# A nanobody against a GNAT family N-acetyltransferase

The surface covered by the binder was a stretch of β-strands and their adjoining loops on a GNAT family N-acetyltransferase from Actinomycetes. Leucines and valines gave it a hydrophobic centre, bordered by arginines, glutamates and part of the C-terminal tail.

Target sequence: MAVEIVDVPEARRFEARLTGEGGEDGEDGEGGEGAGEKPRVAGYAEYLRTPELIVFVHTEVDPDREGQGIGSSLARVSLDAAREAGLRVLATCPFYAGWIGRHPEYADLLYQSRSRVTD

Starting nanobody: EVQLLESGGGLVQPGGSLRLSCAASGFTINDNHMSWVRQAPGKGPEWVSGILAGSDSTYYARSVEGRFTISRDNSKNTLYLQMNSLRAEDTAVYYCAKRLPGASDLGNPSNHHRGQGTLVTVSS

This is the structural model for those sequences.
Amino acid sequence: MAVEIVDVPEARRFEARLTGEGGEDGEDGEGGEGAGEKPRVAGYAEYLRTPELIVFVHTEVDPDREGQGIGSSLARVSLDAAREAGLRVLATCPFYAGWIGRHPEYADLLYQSRSRVTD
Amino acid sequence: EVQLLESGGGLVQPGGSLRLSCAASGFTINDNHMSWVRQAPGKGPEWVSGILAGSDSTYYARSVEGRFTISRDNSKNTLYLQMNSLRAEDTAVYYCAKRLPGASDLGNPSNHHRGQGTLVTVSS
């Protein structure tokens, strides 16, 4: 079983898709009726974006798949994509904020919000 | 029915300040991503600032960072934009914008419900 991280802009999220889930023995997916079944989404990272920023707002991993590195894969692929696109990153999602804190090679992407006036 | 009513625009000298307000009705601003978008004469819309639903996280376009502050008052269902150190290039109609459900790109004006706008003119 392999995990593929895919950017799905129409859903405002990166998805962790399980590939080869029915492929323990069959490379061509034999035995499946209704062969149009969508890949299982094991987790996702929701975002909003502007021309200059990507804002990661919510991350979920399927509870049945916790501990398989899905969240780390979501973070790594999405942050690499943000770097390639020249976007700064705002991580309001606690998972991303914590993950980036443990992976300082991504800290250069972080956007720092400033408040000059408060109510 | 969703309504957004911007106010507080006017004529101001460079270096001056203005505070824009946006009274919202028909929805709760704290439950929604809210933005300010501006459109200068003869130009396309430009996203200026955003504030996340249910949190105090705010973010800004590079052109206004350090000078503008977005905020909201949930008890009045009102969004604000404090604009300091204004420059001639800040001249624009400013719109309060509510993100439409399912919208992925905040830079696309069709992804927002916006008000009528309020004109800010920065001129000596």
């Amino acid at each position: 079983m392999a995990v593929e991280i895919v950017d799905v802009p129409e859903a405002r999220r990166f998805e962790a898709r399980l590939t080869g889930e029915g492929g323990e023995d069959g490379e061509d997916g034999e035995g499946g009726e209704g062969a149009g079944e969508k890949p299982r989404v094991a987790g996702y990272a929701e975002y909003l974006r502007t021309p200059e920023l990507i804002v990661f707002v919510h991350t979920e991993v399927d509870p049945d798949r916790e501990g398989q590195g899905i969240g780390s894969s979501l973070a790594r692929v999405s942050l690499d994509a943000a770097r390639e696109a020249g976007l700064r990153v705002l991580a309001t999602c606690p998972f991303y904020a914590g993950w980036i804190g443990r992976h300082p090679e991504y800290a250069d992407l972080l956007y720092q919000s400033r408040s000059r006036v408060t109510d | 029915e969703v309504q957004l009513l911007e106010s507080g625009g006017g004529l101001v000298q460079p270096g001056g300040s203005l505070r824009l307000s946006c009274a919202a009705s028909g929805f709760t601003i704290n439950d929604n991503h809210m933005s300010w978008v501006r459109q200068a004469p003869g130009k396309g819309p430009e996203w200026v600032s955003g504030i996340l639903a249910g949190s105090d996280s705010t973010y800004y376009a590079r052109s206004v960072e350090g000078r503008f502050t977005i905020s909201r008052d949930n008890s009045k269902n009102t969004l604000y934009l404090q604009m300091n150190s204004l420059r001639a290039e800040d001249t624009a109609v400013y719109y309060c914008a509510k993100r439409l459900p399912g919208a992925s790109d905040l830079g696309n004006p069709s992804n927002h419900h916006r008000g009528q706008g309020t004109l800010v003119t920065v001129s000596s």

Numbering ran sequentially along each chain, without an antibody scheme. Every effect reported here was computed from a predicted structure of the complex, and nothing was measured.

At the start, the binder's His33 (CDR1) rested on target Leu48, while Leu52 and Tyr59 (CDR2) and framework Trp47 covered the patch around target Leu53 and Val55. In CDR3, Leu106 made a backbone hydrogen bond with target Arg49. Each step was compared with the baseline, the best design up to that point.

## The CDR loops and the hydrophobic centre

Step 1 combined Thr58Val in CDR2 with Gly107Asn in CDR3 and ranked lower. Position 58 lost its backbone hydrogen bond to target Ser113, while Asn107 settled against target Pro51. Either the lost bond or the loss of glycine's flexibility could have outweighed the new packing.

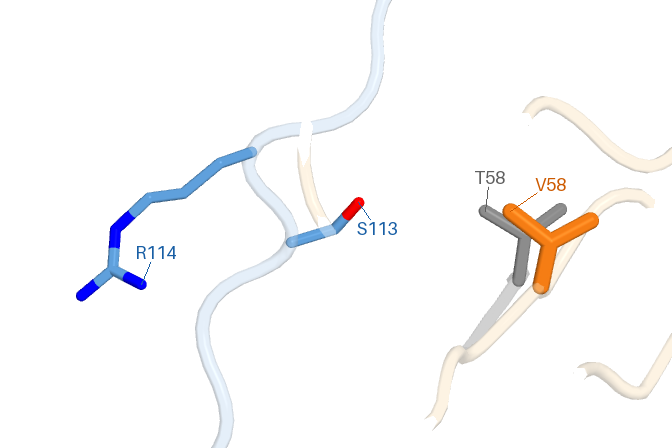
Thr58Val beside target Ser113 and Arg114, with the old side chain gray, the new one orange and target residues blue. Each close-up shows one of several predicted models, with close polar atoms joined by dashes; the text goes by what most predictions agree on, which may be fewer bonds.

Step 2, Ser104Ala in CDR3, left predicted binding about the same. Serine's hydrogen bond to the backbone of target Pro9 disappeared, but alanine stayed against Arg12, reached Tyr47 and bonded backbone to backbone with Arg49. The exchange appeared even and was not kept.

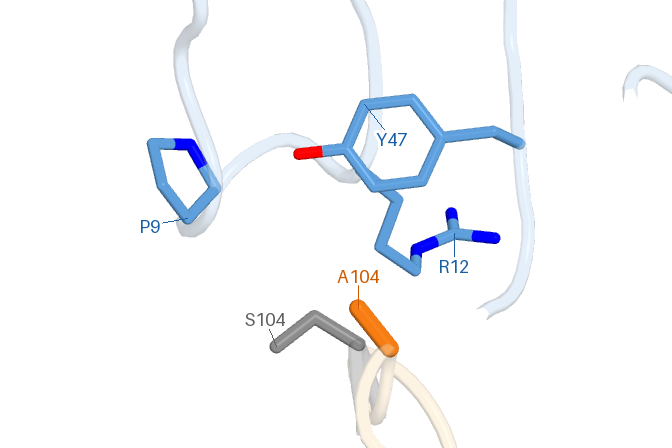
Ser104Ala with target Pro9, Arg12 and Tyr47.

In step 3, His33Leu was predicted to weaken binding greatly. Histidine had lain against target Leu48, and the variant could not be placed reliably. Although leucine would seem a natural partner for another leucine, the site may have preferred a flat, polar group.

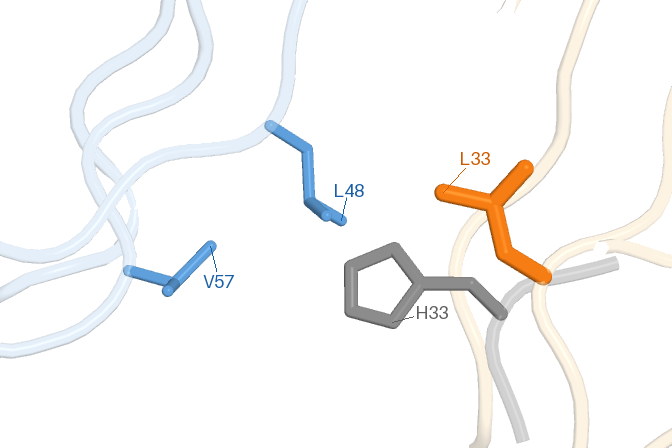
His33Leu with target Leu48 and Val57.

Ser104Glu, in step 4, ranked level with the baseline and was set aside. Glutamate only grazed target Pro9 and formed no salt bridge with Arg12. The binder shifted, so that its Leu100 replaced its Arg99 against target Leu48, and its Leu106 lost hold of target Arg49.

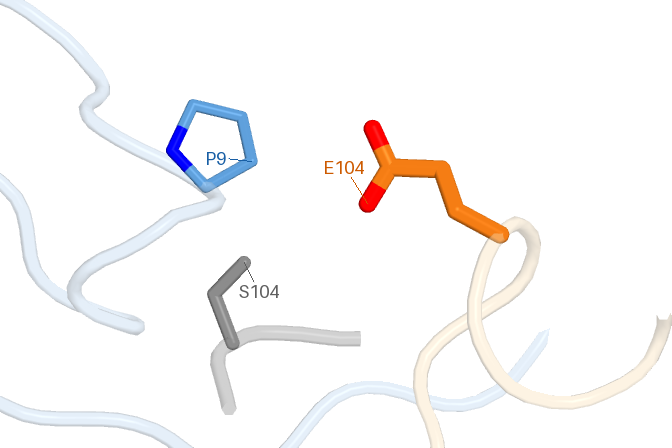
Ser104Glu near target Pro9, with the old binder laid onto the new pose.

Step 5 paired Leu52Tyr with Gly102Trp in CDR3 and ranked far lower. Leu52 had fitted against target Val55 and Thr92, and Gly102 had skimmed target Glu10 and Arg12. No dependable pose emerged, perhaps because one or both aromatic rings lacked room.

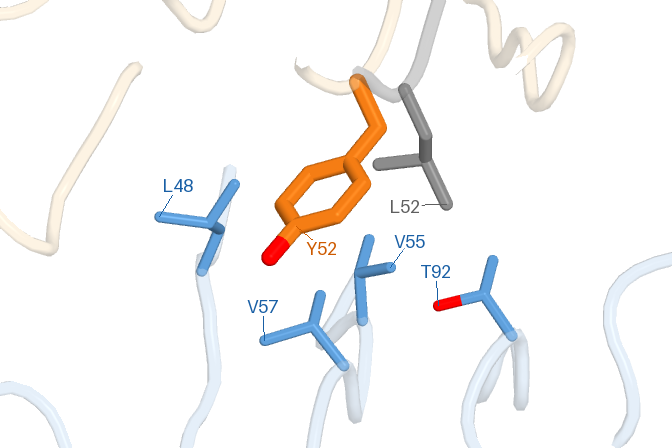
Leu52Tyr among target Leu48, Val55, Val57 and Thr92.

## CDR3 along target Arg12 and Arg49

Step 6, Gly102Gln with Leu106Glu, sharply weakened predicted binding. Leu106 had nestled against target Arg49 and Thr50, whereas the variant's position was uncertain. Despite the nearby arginine, a carboxylate may have been a poor substitute for that nonpolar packing, though Gln102 could also have contributed.

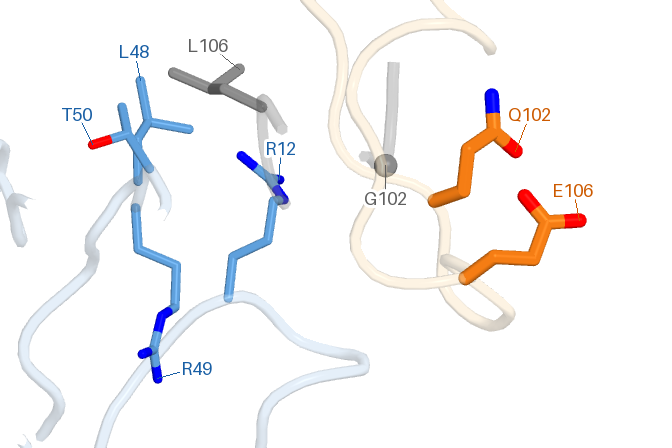
Gly102Gln and Leu106Glu laid onto the earlier pose, with target Arg12, Leu48, Arg49 and Thr50.

In step 7, Arg99Asp and Leu106Lys, both in CDR3, ranked far below the baseline. Arg99 had leaned on target Leu48, close to the like charge of Arg12, so aspartate might have eased a repulsion. The pair gave no trustworthy pose, however, and lost packing at either position may have masked any benefit.

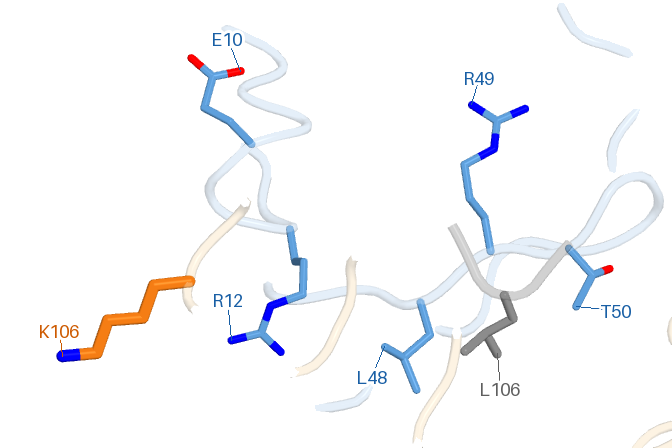
Leu106Lys laid onto the earlier pose, with target Glu10, Arg12, Leu48, Arg49 and Thr50.

Step 8, Asp105Trp in CDR3, was predicted to weaken binding. Aspartate had only brushed target Arg49, and the tryptophan variant could not be positioned with confidence, so contacts did not explain the decline.

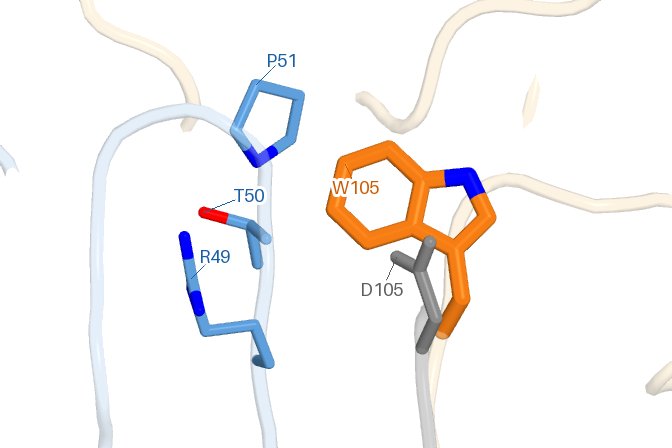
Asp105Trp beside target Arg49, Thr50 and Pro51.

Step 9, Ala103Ser in CDR3, was predicted to strengthen binding and became the baseline. Both residues made only glancing contact with target Arg12 and Leu48. Elsewhere, binder Tyr59 gained packing against target Thr50, and binder Leu106 lost its packing against target Arg49. The benefit may therefore have come indirectly, through a small resettling of the interface.

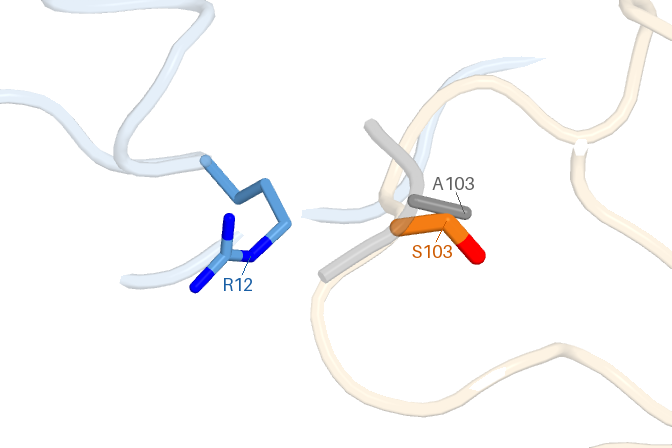
Ala103Ser beside target Arg12.

## The strand face and the loops around it

Leu52Val, in step 10, made no clear difference to the ranking and was not retained. The shorter valine scarcely reached target Val55, Val57 and Thr92, which leucine had covered, and framework Thr69 lost contact with target Val117. Close packing at position 52 thus seemed dispensable.

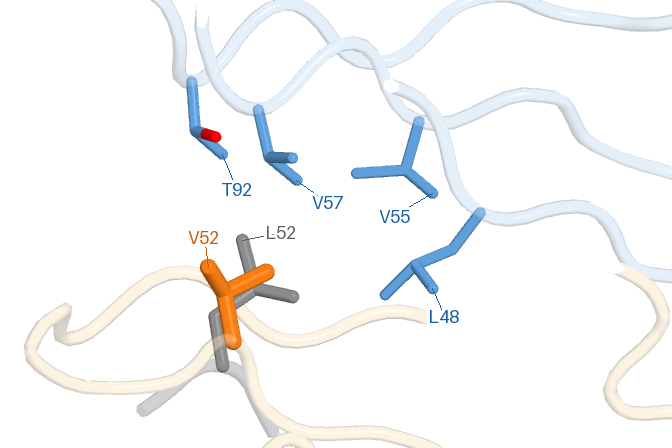
Leu52Val with target Leu48, Val55, Val57 and Thr92.

Step 11, Gly102Arg, ranked about the same, and the baseline stood. A faint contact with target Arg12 gave way to one with Glu10, without a salt bridge, and binder Thr69 again left target Val117. This tolerance of a long side chain cast suspicion on the partner replacements in steps 5 and 6.

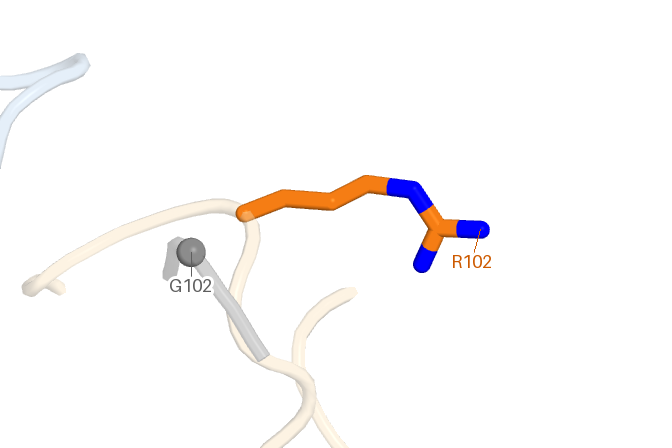
Gly102Arg, with the old binder laid onto the new pose and no target residue close enough to draw.

Step 12 joined Thr58Gln to Leu106Trp, and predicted binding fell steeply. Thr58 had only light contacts in this baseline, whereas Leu106 lay against target Leu48 and Thr50 and bonded to the backbone of Arg49. The variant had no reliable placement. Every replacement of Leu106 had accompanied a large loss, suggesting a need for its shape, although none was tested alone.

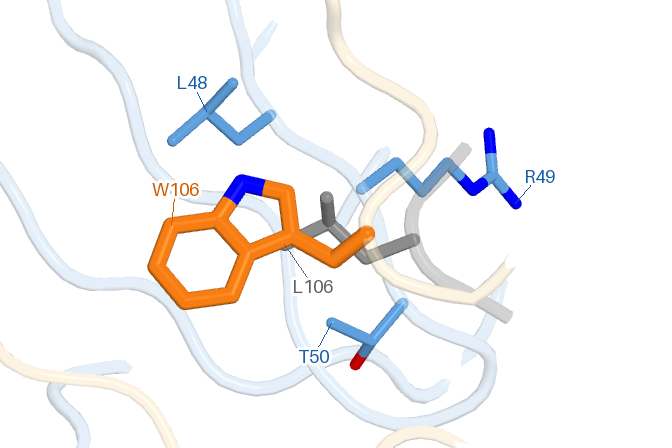
Leu106Trp with target Leu48, Arg49 and Thr50.

In step 13, His33Asn left the ranking essentially unchanged and was not adopted. Asparagine met target Leu48 as histidine had. Both have planar groups capable of hydrogen bonding, which may explain why asparagine was tolerated where leucine had not been.

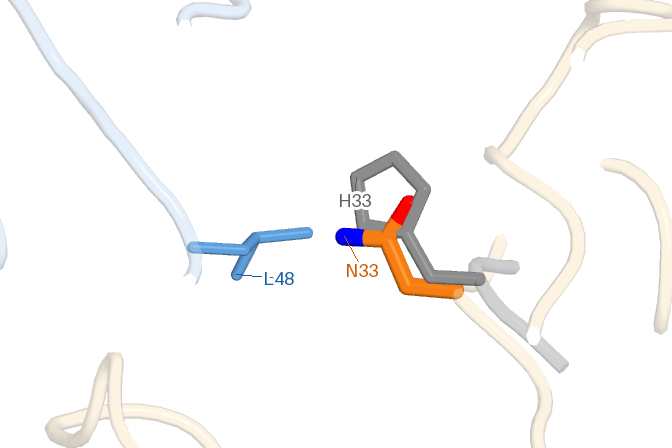
His33Asn beside target Leu48.

## The exposed and contacting sides of CDR3

Step 14, Ser104Ala with His112Leu, ranked higher, and both replacements were carried forward. Alanine kept the contacts that serine had by then acquired, lying against target Tyr47 as well as Arg12 and bonding to the backbone of Arg49. Binder position 112 had no persistent target contact before or after, and Leu106 lost its packing against target Leu48. The contacts did not account for the gain. The neutral result of step 2 hinted at a role for Leu112, but came from a different baseline.

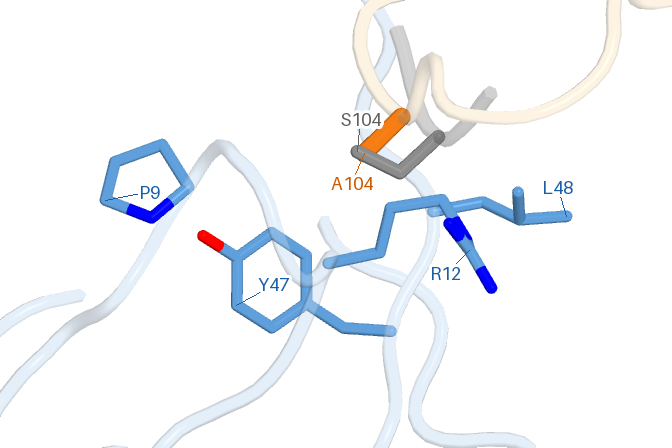
Ser104Ala with target Pro9, Arg12, Tyr47 and Leu48.

Leu100Ser, in step 15, weakened predicted binding. Neither residue engaged the target consistently, so the interface offered no direct explanation. Leucine may have supported the shape of CDR3 from within the binder.

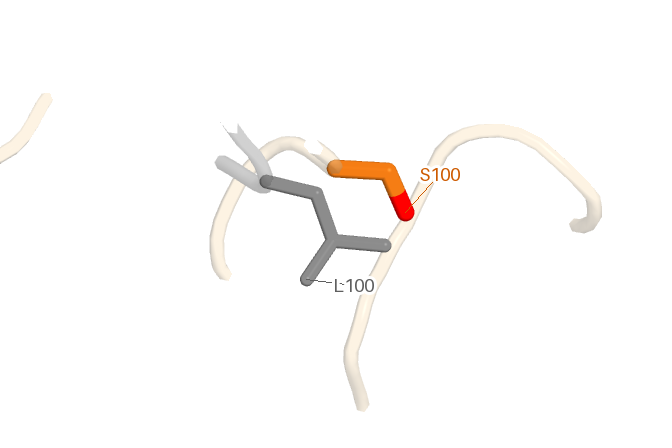
Leu100Ser, with no target residue close enough to draw.

## The margins at target Ser113, Thr92 and Arg12

Step 16, Thr58Val alone, ranked alongside the baseline and was not kept. Valine, similar in shape to threonine, preserved light contact with target Tyr111 and Ser113. The hydroxyl seemed unnecessary, making Gly107Asn the likelier cause of the loss in step 1, although the baseline had since changed.

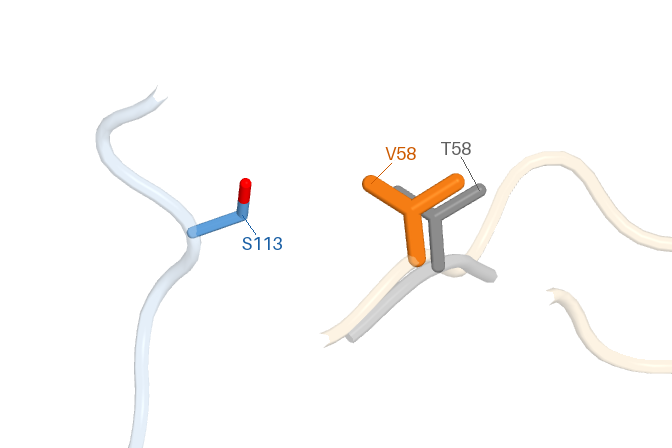
Thr58Val beside target Ser113.

Step 17 combined Ser57Asn in CDR2 with Arg99Leu and was predicted to strengthen binding, giving a new baseline. Asn57 sat against target Thr92, which serine had hardly reached. Leu99 only skimmed target Arg12 and Leu48, but removed the positive charge beside Arg12. Binder Trp47 also gained packing against target Pro51, while binder Ala104 lost it against target Tyr47. Relief of repulsion and added packing were both plausible causes.

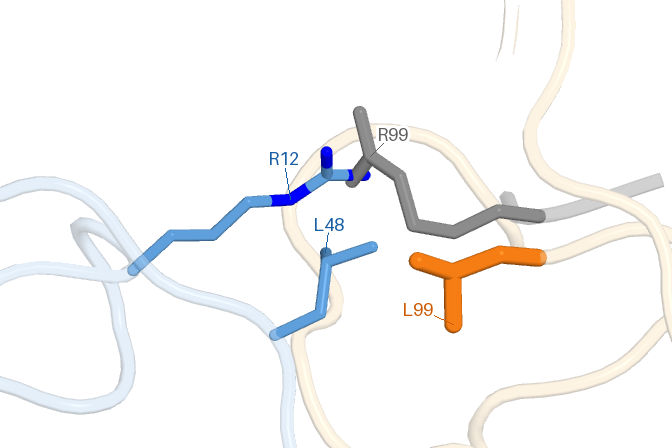
Arg99Leu with target Arg12 and Leu48.

In step 18, the reversions Asn57Ser and Ser103Ala left predicted binding about level, so the baseline was retained. Position 57 loosened from target Thr92, position 103 lost a backbone hydrogen bond to target Arg12, and framework Glu65 lost its bond to the backbone of target Arg114. That these losses cost so little pointed to Arg99Leu as the main contributor in step 17, without isolating it.

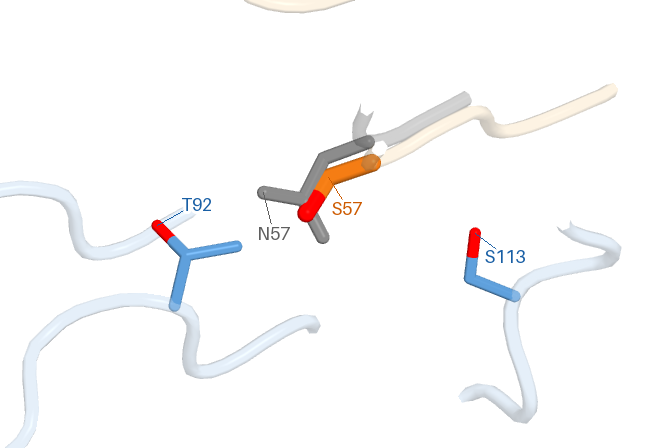
Asn57Ser with target Thr92 and Ser113.

## The whole interface

The best design came from step 17 and carried Ser57Asn, Arg99Leu, Ala103Ser, Ser104Ala and His112Leu. It ranked far higher than the start, and its interface was predicted with confidence.

Final nanobody: EVQLLESGGGLVQPGGSLRLSCAASGFTINDNHMSWVRQAPGKGPEWVSGILAGSDNTYYARSVEGRFTISRDNSKNTLYLQMNSLRAEDTAVYYCAKLLPGSADLGNPSNLHRGQGTLVTVSS

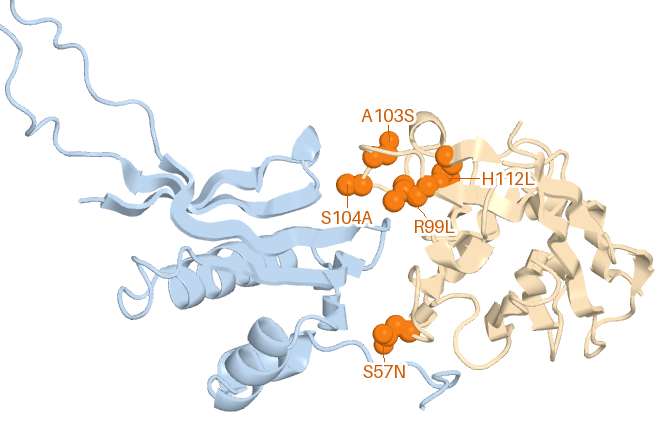
The final complex, with the target pale blue, the binder pale orange and side chains that differ from the start as orange spheres.

The predictions favored a binder that covered the hydrophobic centre with aromatic and aliphatic side chains, namely Trp47, Tyr59 and a leucine or valine at position 52. Framework Tyr60 and Glu65 hydrogen-bonded to target Tyr111, and framework Arg62 to target Glu52. Of these positions, only 52 was varied. Against target Leu48, binder position 33 suited histidine or asparagine.

In CDR3, the favored arrangement had a small residue at 104 and leucine at 106, both bonded to the backbone of target Arg49, with an uncharged residue at 99 near target Arg12. It also included leucines at 100 and 112, despite their lack of steady contacts. The predictions argued against leucine at 33, serine at 100 and tryptophan at 105. On the less certain evidence of paired replacements, they also disfavored tyrosine at 52, asparagine at 107, and charged or bulky substitutes for Leu106.